Designing a minibinder against Tai4

A tyrosine, flanked by leucines and a proline, sits in the middle of a largely helical site on Tai4, a type VI secretion system amidase immunity protein from Brucellaceae. Facing it is a 63-residue minibinder that presents the first and third of its three helices.

Target: MSRFMLTAVVPALFLSITPASADALDTSFKLALYPYAVLKRAAVTCDKPISEYIDYKTRVMEILGKIPDANLRAADRDLEEHYESEARYDLECTDVLLDLYQQTKSSNAERSLKSLNDAVNRKLRE

Starting design: QKDSKEAIRKLHSLYNFLLDNDDKDTVAEAVSAVSKAIEDSDDSDDALVRFLLSFFRSFLSSQ

This is the structural model for those sequences.
């Protein structure tokens, strides 16, 4: 019957009619899902600090919160549902997962947040 | 496994490429080419490969 709508986040972010800013925001948010899932997987599977994915999510929400009428509840849900859709697989803490985690922690998380912030700021200046 | 390791590194490299490129057509072509190659391989059964591929599904559906 009713299902949680993963795509509800993206439609809420399109409340502005400007196609170019909507495309950049949509893309940057989709890219922001990646570091969250990696950091959370590393916390669950490799005992890495939970604060890392919590702080990352907080930063995503702060950036999105700049947008008037942003559906932050839907954004939170999309972050978690994306992670949870694949979490049923029993992963081991492999050197490959740890390599992914280190690259995400040291670089990709900040780059993803910068990309999202730039897209949001661009939208706000329109 | 070493083959899956290379697939995972390729997917992570795809992610990095997407961070640097905002051209919609270039992004769609890159995601489609890399994801299809990995999905057609034995690496597609690896749980971490599948975990990473989930991020690119939205790009594939926009073709």
């Amino acid at each position: 019957m009713s299902r949680f709508m993963l795509t509800a986040v993206v439609p809420a972010l399109f409340l502005s009619i400007t196609p170019a800013s909507a495309d950049a925001l949509d893309t940057s948010f989709k890219l922001a899902l990646y570091p969250y899932a990696v950091l959370k997987r590393a916390a669950v599977t490799c005992d890495k600090p939970i604060s890392e994915y919590i702080d990352y999510k907080t930063r995503v929400m702060e950036i999105l919160g700049k947008i008037p009428d942003a559906n932050l509840r839907a954004a939170d849900r999309d972050l978690e549902e994306h992670y949870e859709s694949e979490a049923r697989y029993d992963l081991e803490c492999t050197d490959v997962l740890l390599d992914l985690y280190q690259q995400t922690k040291s670089s990709n998380a900040e780059r993803s947040l910068k990309s999202l912030n730039d897209a949001v700021n661009r939208k706000l200046r329109e | 496994q070493k083959d899956s390791k290379e697939a995972i590194r390729k997917l992570h490299s795809l992610y990095n490429f997407l961070l640097d490129n905002d051209d919609k057509d270039t992004v769609a072509e890159a995601v489609s080419a890399v994801s299809k190659a990995i999905e057609d391989s034995d690496d597609s059964d690896d749980a971490l490969v599948r975990f990473l591929l989930s991020f690119f599904r939205s790009f594939l559906s926009s073709q």

Every structure and every change in binding here comes from a prediction, with nothing measured in the lab. Each design is made from the reference, the best design so far, and compared with it. Changes and numbered positions belong to the binder, while names such as Tyr34 belong to the target unless marked otherwise.

1. What happens with F55H and R57E, both in helix 3? The phenylalanine lies against Leu33, Tyr34 and His82, while the arginine has no lasting partner on the target. The design ranks far worse. Histidine hydrogen-bonds to His82 but loses Leu33, so a polar ring may be a poor trade on this partly oily patch.

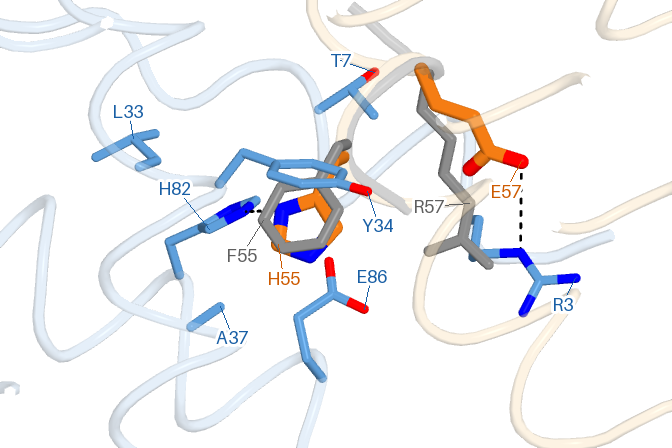
F55H and R57E near target Leu33, Tyr34 and His82, with old side chains gray, new ones orange and target residues blue. These views use one predicted model apiece and draw its polar contacts as dashes; only those that persist from model to model count as bonds in the text.

2. How does the binder respond to H12S, Y15V and L48V? In helix 1, the histidine hydrogen-bonds to Tyr34, Gln103 and Asn108, and the tyrosine covers Leu31, Tyr34, Pro35 and Asn108. The leucine, in helix 3, meets Leu91, Leu97 and Leu100. The calculation strongly disfavors the result and cannot place it reliably. Shrinking all three probably removes too much contact surface.

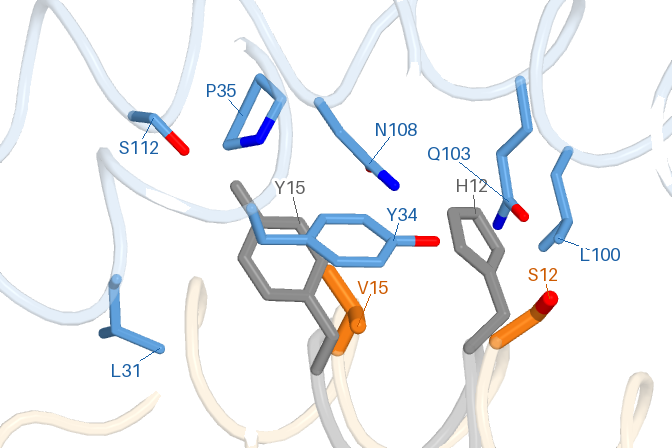
H12S and Y15V with target Leu31, Tyr34, Pro35, Gln103 and Asn108.

3. What about Y15F with S44Q? Besides its ring contacts, the tyrosine hydrogen-bonds to Ser112; the serine, in helix 3, is free of the target. This design ranks better and becomes the reference. Phenylalanine keeps the ring contacts, and the glutamine finds no steady partner. The hydroxyl appears dispensable, though the contacts do not explain the gain.

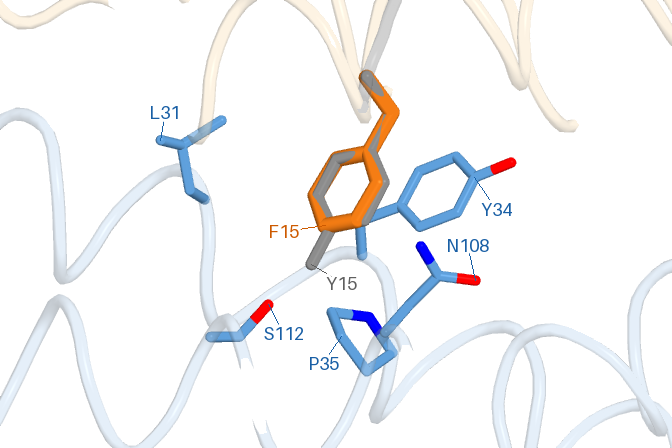
Y15F with target Leu31, Tyr34, Pro35, Asn108 and Ser112.

4. Where do H12N and V34A lead? The histidine both hydrogen-bonds to and rests against Tyr34 and Gln103, and also reaches Asn108 and Leu100. The valine, in helix 2, is outside the interface. The pair is disfavored. Asparagine preserves the hydrogen bonds but lies against Leu100 alone. That lost packing could matter here, as could the smaller side chain within the binder.

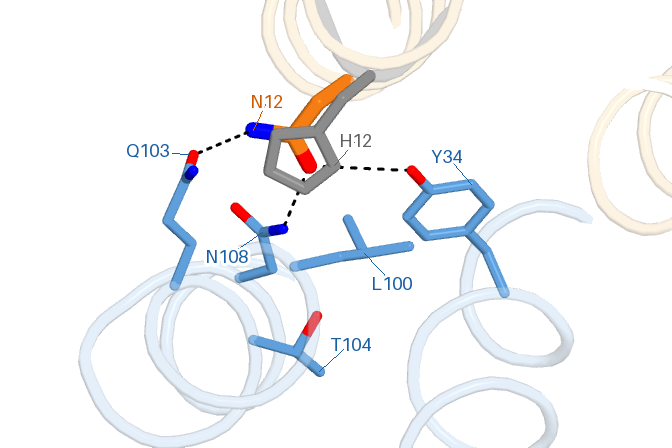
H12N with target Tyr34, Leu100, Gln103 and Asn108.

5. What comes of K10L and L52Y? The lysine, in helix 1, makes no regular target contact, and the leucine, in helix 3, touches Tyr34 and Leu100. The design ranks far worse. Tyrosine keeps both partners and adds Val38, but position 12 loses its bond to Tyr34 and position 51 leaves Arg41. The larger ring may disturb its neighbors in this setting, or K10L may be responsible.

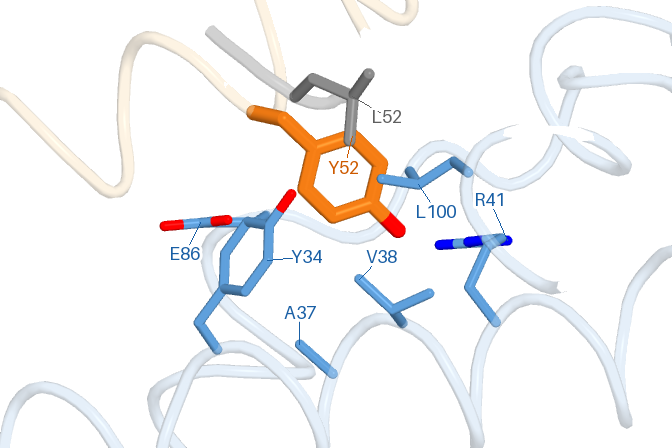
L52Y with target Tyr34, Val38, Arg41 and Leu100.

6. How do F15M, A47N and L52A fare? The phenylalanine spans the patch from Leu31 to Asn108, the alanine touches Leu91, and the leucine bridges Tyr34 and Leu100. They are heavily disfavored. Methionine keeps the ring's partners and asparagine bonds to the Asp90 backbone, but the new alanine only grazes Tyr34. A hollow at position 52 is one plausible cost.

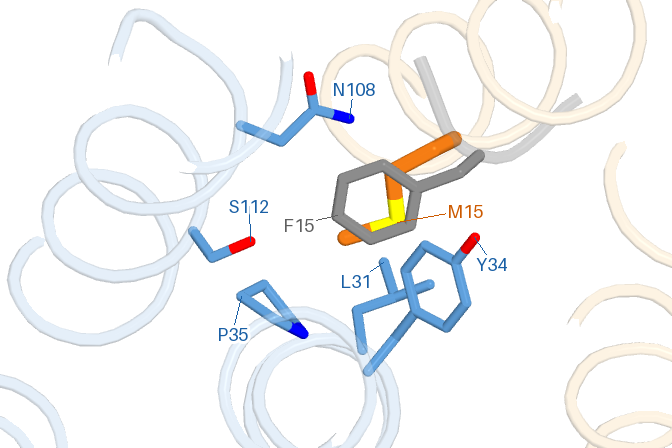
F15M with target Leu31, Tyr34, Pro35 and Asn108.

7. What if L19V is paired with V31L? The leucine, in helix 1, nestles among Leu31, Arg111 and Ser112, while the valine in helix 2 does not engage the target. The design ranks far worse, and no trustworthy binding arrangement emerges. Valine is shorter and less comfortable in a helix than leucine, which may matter at position 19.

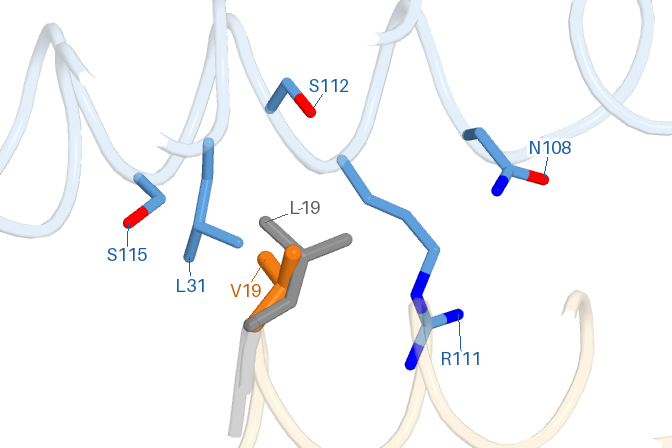
L19V with target Leu31, Arg111 and Ser112.

8. What follows from H12I, L18F and A47Y? The histidine bonds to Tyr34, Gln103 and Asn108, the leucine touches Leu31, and the alanine touches Leu91. The calculation strongly disfavors this set and leaves its placement uncertain. Isoleucine cannot make side-chain hydrogen bonds, and the added rings may crowd the interface, but these effects cannot be separated.

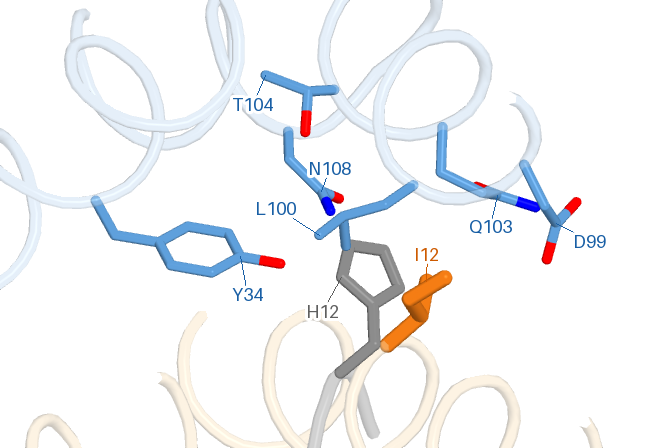
H12I with target Tyr34, Leu100, Gln103 and Asn108.

9. How does L52Y do alongside F51I? The leucine meets Tyr34 and Leu100, and its neighbor in helix 3 spreads across Ala37, Arg41, Tyr83, Glu86 and Leu91. This combination ranks worse. Tyrosine again adds Val38, but isoleucine retains only Glu86. Giving up the broad ring at position 51 is a likely cost.

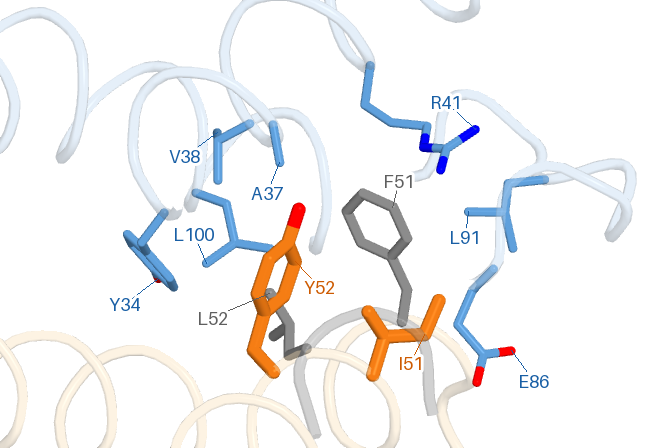
F51I and L52Y with target Tyr34, Ala37, Val38, Arg41, Glu86 and Leu91.

10. What do F15Y, L19Q and F55T bring? Position 15 covers the patch around Pro35, position 19 meets Leu31, Arg111 and Ser112, and position 55 lies along Lys30, Leu31, Leu33 and Tyr34. The design is strongly disfavored. Tyrosine bonds to Ser112 and the Leu31 backbone. Glutamine bonds to Asn108, Arg111 and Ser112 but leaves Leu31, and threonine keeps only Tyr34. Polar groups must shed water to pair up, so the new bonds probably fail to repay the lost nonpolar contact.

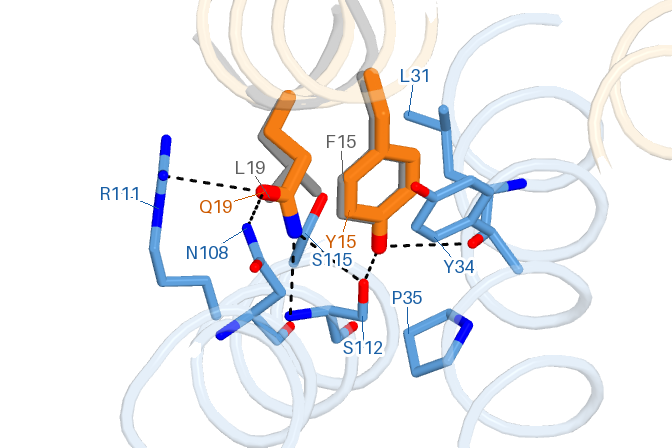
F15Y and L19Q with target Leu31, Asn108, Arg111 and Ser112.

11. And S4K together with L19V? The serine, early in helix 1, has no stable target contact, and the leucine occupies its niche beside Leu31. The pair ranks far worse, with no dependable docking. Because design 7 shares both L19V and this result, suspicion falls on the valine.

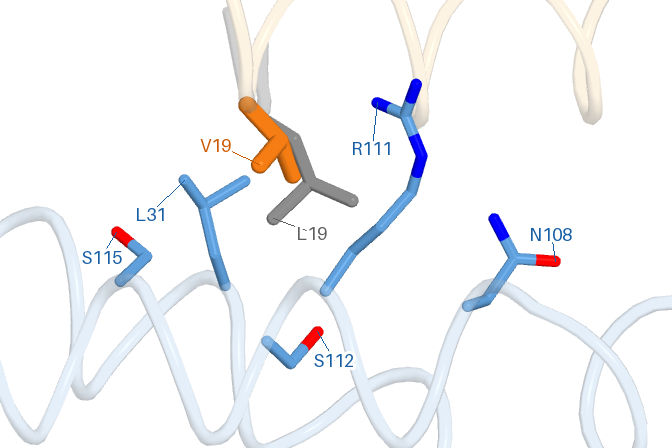
L19V with target Leu31, Arg111 and Ser112.

12. What happens when S35E accompanies L19V? The serine sits in helix 2, clear of the target, while the leucine touches Leu31, Arg111 and Ser112. The calculation again strongly disfavors the design. This time the valine's position is visible: it holds Arg111 but loses Leu31 and Ser112, suggesting that it is too short for the niche.

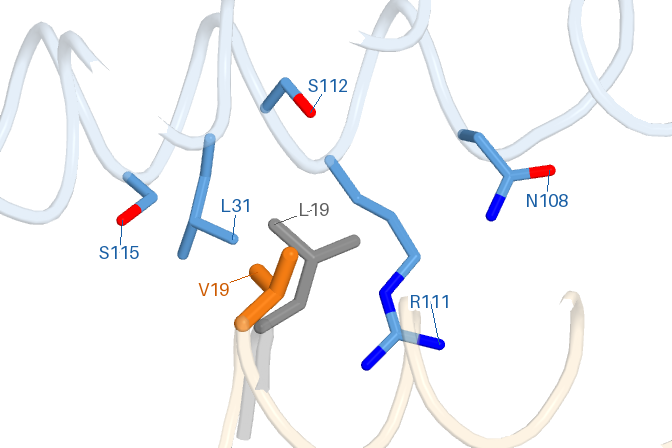
L19V with target Leu31, Arg111 and Ser112.

13. Where do S4K, V49L and L52Y take the binder? Neither the serine nor the valine, in helix 3, engages the target, and the leucine touches Tyr34 and Leu100. The design ranks far better and is the new reference. The binder shifts: the new lysine meets Val96, the new leucine covers Val96 and Leu100, and tyrosine adds Val38. The binder's Lys5 also forms a salt bridge with Asp99. Position 12 loses its bond to Tyr34, as in designs 5 and 9, so that bond seems expendable. The shift may accommodate the tyrosine, but the credit belongs to the combination.

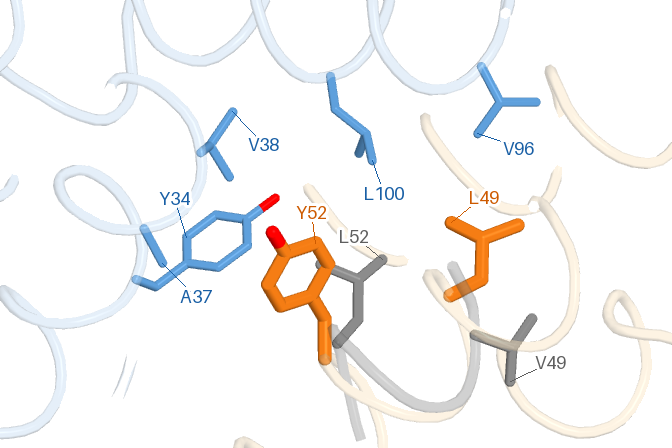
L52Y and V49L with target Tyr34, Val38, Val96 and Leu100.

14. What about L19N, L48F and F55R? Position 19 still fills its niche, position 48 now touches Glu86 and Leu100, and position 55 touches Leu33 and His82. The result ranks far worse and cannot be positioned with confidence. Polar or charged groups replace nonpolar ones at positions 19 and 55, which probably weakens the predicted binding; the ring at 48 may also crowd.

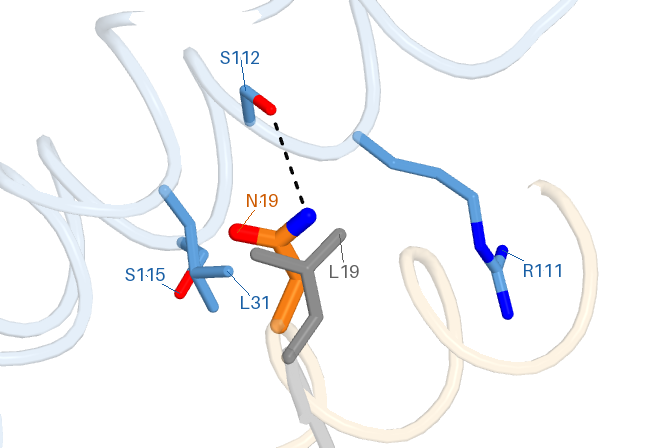
L19N with target Leu31, Arg111 and Ser112.

15. How do F15V and Y52N fare? Both rings lie against Tyr34, the first also reaching Leu31, Pro35 and Asn108, the second Val38 and Leu100. The design is heavily disfavored, and its binding mode is unresolved. Small side chains likely leave the center of the site uncovered.

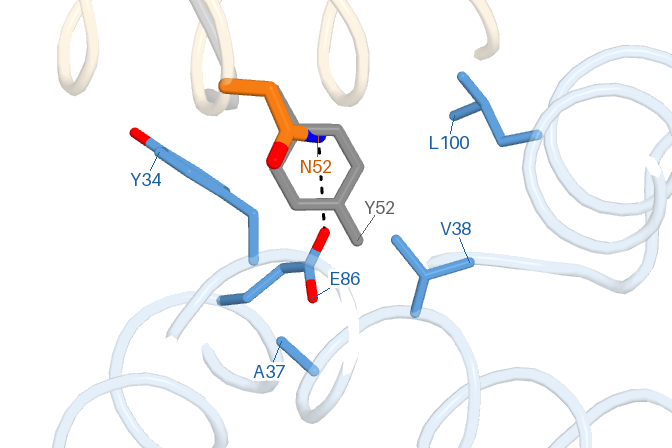
Y52N with target Tyr34, Val38 and Leu100.

16. What comes of H12N, V27I and F59V? The histidine now touches Gln103 and bonds to Asn108, and the valine in helix 2 has no target partner. The phenylalanine, late in helix 3, meets Thr27, Lys30 and Leu31. The calculation favors this design, which becomes the reference. Asparagine keeps the histidine's contacts, perhaps explaining why it is tolerated here, unlike in design 4. Valine gives up Thr27, while position 55 gains contact with Lys30 and the binder's Ser62 bonds to it. A smaller residue at 59 may let the helix settle, though no change is tested alone.

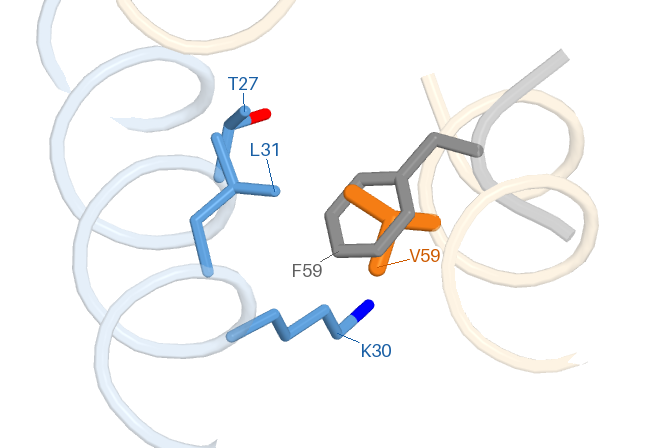
F59V with target Thr27, Lys30 and Leu31.

17. What do L19V, E39D and S62A do? The leucine meets Leu31, Arg111 and Ser112, the glutamate sits in a loop without target contact, and the serine bonds to Lys30. The design ranks worse. Valine keeps Leu31 and Arg111 and gains a backbone bond to Ser115, but loses Ser112, while alanine only brushes Lys30. The binder's Gln44 and Asp45 also lose bonds to the loop at Glu92 and Thr94. Any of these losses could contribute.

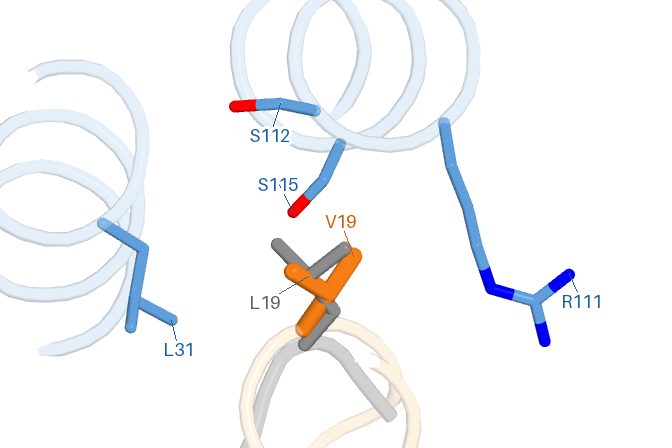
L19V with target Leu31, Arg111, Ser112 and Ser115.

18. What follows from F15M, D45V and F55H? Position 15 spans Leu31 to Asn108, the aspartate in helix 3 bonds to Thr94 and touches Val96, and position 55 meets Lys30, Leu33 and His82. The set is strongly disfavored. Methionine loses Asn108, valine disengages, and the binder's Gln44 leaves the loop. Histidine keeps Leu33 and His82 and bonds to the Lys30 backbone. Losing the loop may matter, though F15M and F55H each appear in an earlier disfavored design too.

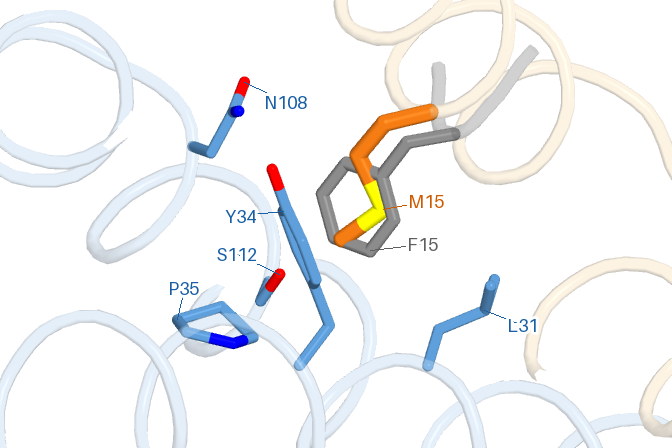
F15M with target Leu31, Tyr34, Pro35 and Asn108.

19. How does the binder respond to N12G and D45E? The asparagine touches Gln103 and bonds to Asn108, and the aspartate holds Thr94 and Val96. The design ranks far worse. Glycine scarcely reaches either partner, glutamate finds none, and the binder's Gln44 again leaves the loop. Glycine may loosen helix 1, and charge alone seems insufficient at position 45, where length may matter.

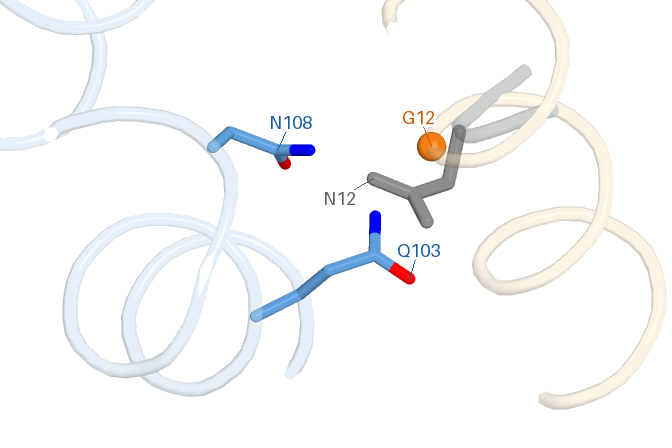
N12G with target Gln103 and Asn108.

The best overall is design 16, which carries forward the changes from designs 3 and 13 and ranks far better than the start, with a confidently predicted interface.

Final design: QKDKKEAIRKLNSLFNFLLDNDDKDTIAEAVSAVSKAIEDSDDQDDALLRFYLSFFRSVLSSQ

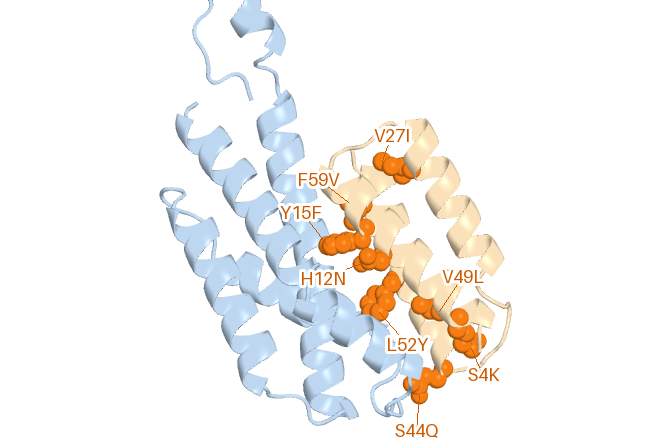
The whole final complex, with the target pale blue, the binder pale orange and side chains that differ from the start as orange spheres.

What, then, does this target want? Since changes always come in groups, each preference is an inference. The predictions favor nonpolar cover around Leu31 and Tyr34: phenylalanine at positions 15 and 55, and leucine at 19. They favor a ring at 51, while valine suffices at 59. Tyrosine at 52 is favored only in the company of lysine at 4 and leucine at 49, which reach Val96.

Around that center, the favored design has polar side chains of suitable reach: asparagine at 12 for Asn108, glutamine at 44 and aspartate at 45 for the loop, and serine at 62 for Lys30. Lysine at 5 and aspartate at 20 form salt bridges with Asp99 and Arg111. The predictions disfavor designs that put small residues at 12, 15 or 52, shorten the leucine at 19, or trade nonpolar contact at 19 and 55 for hydrogen bonds.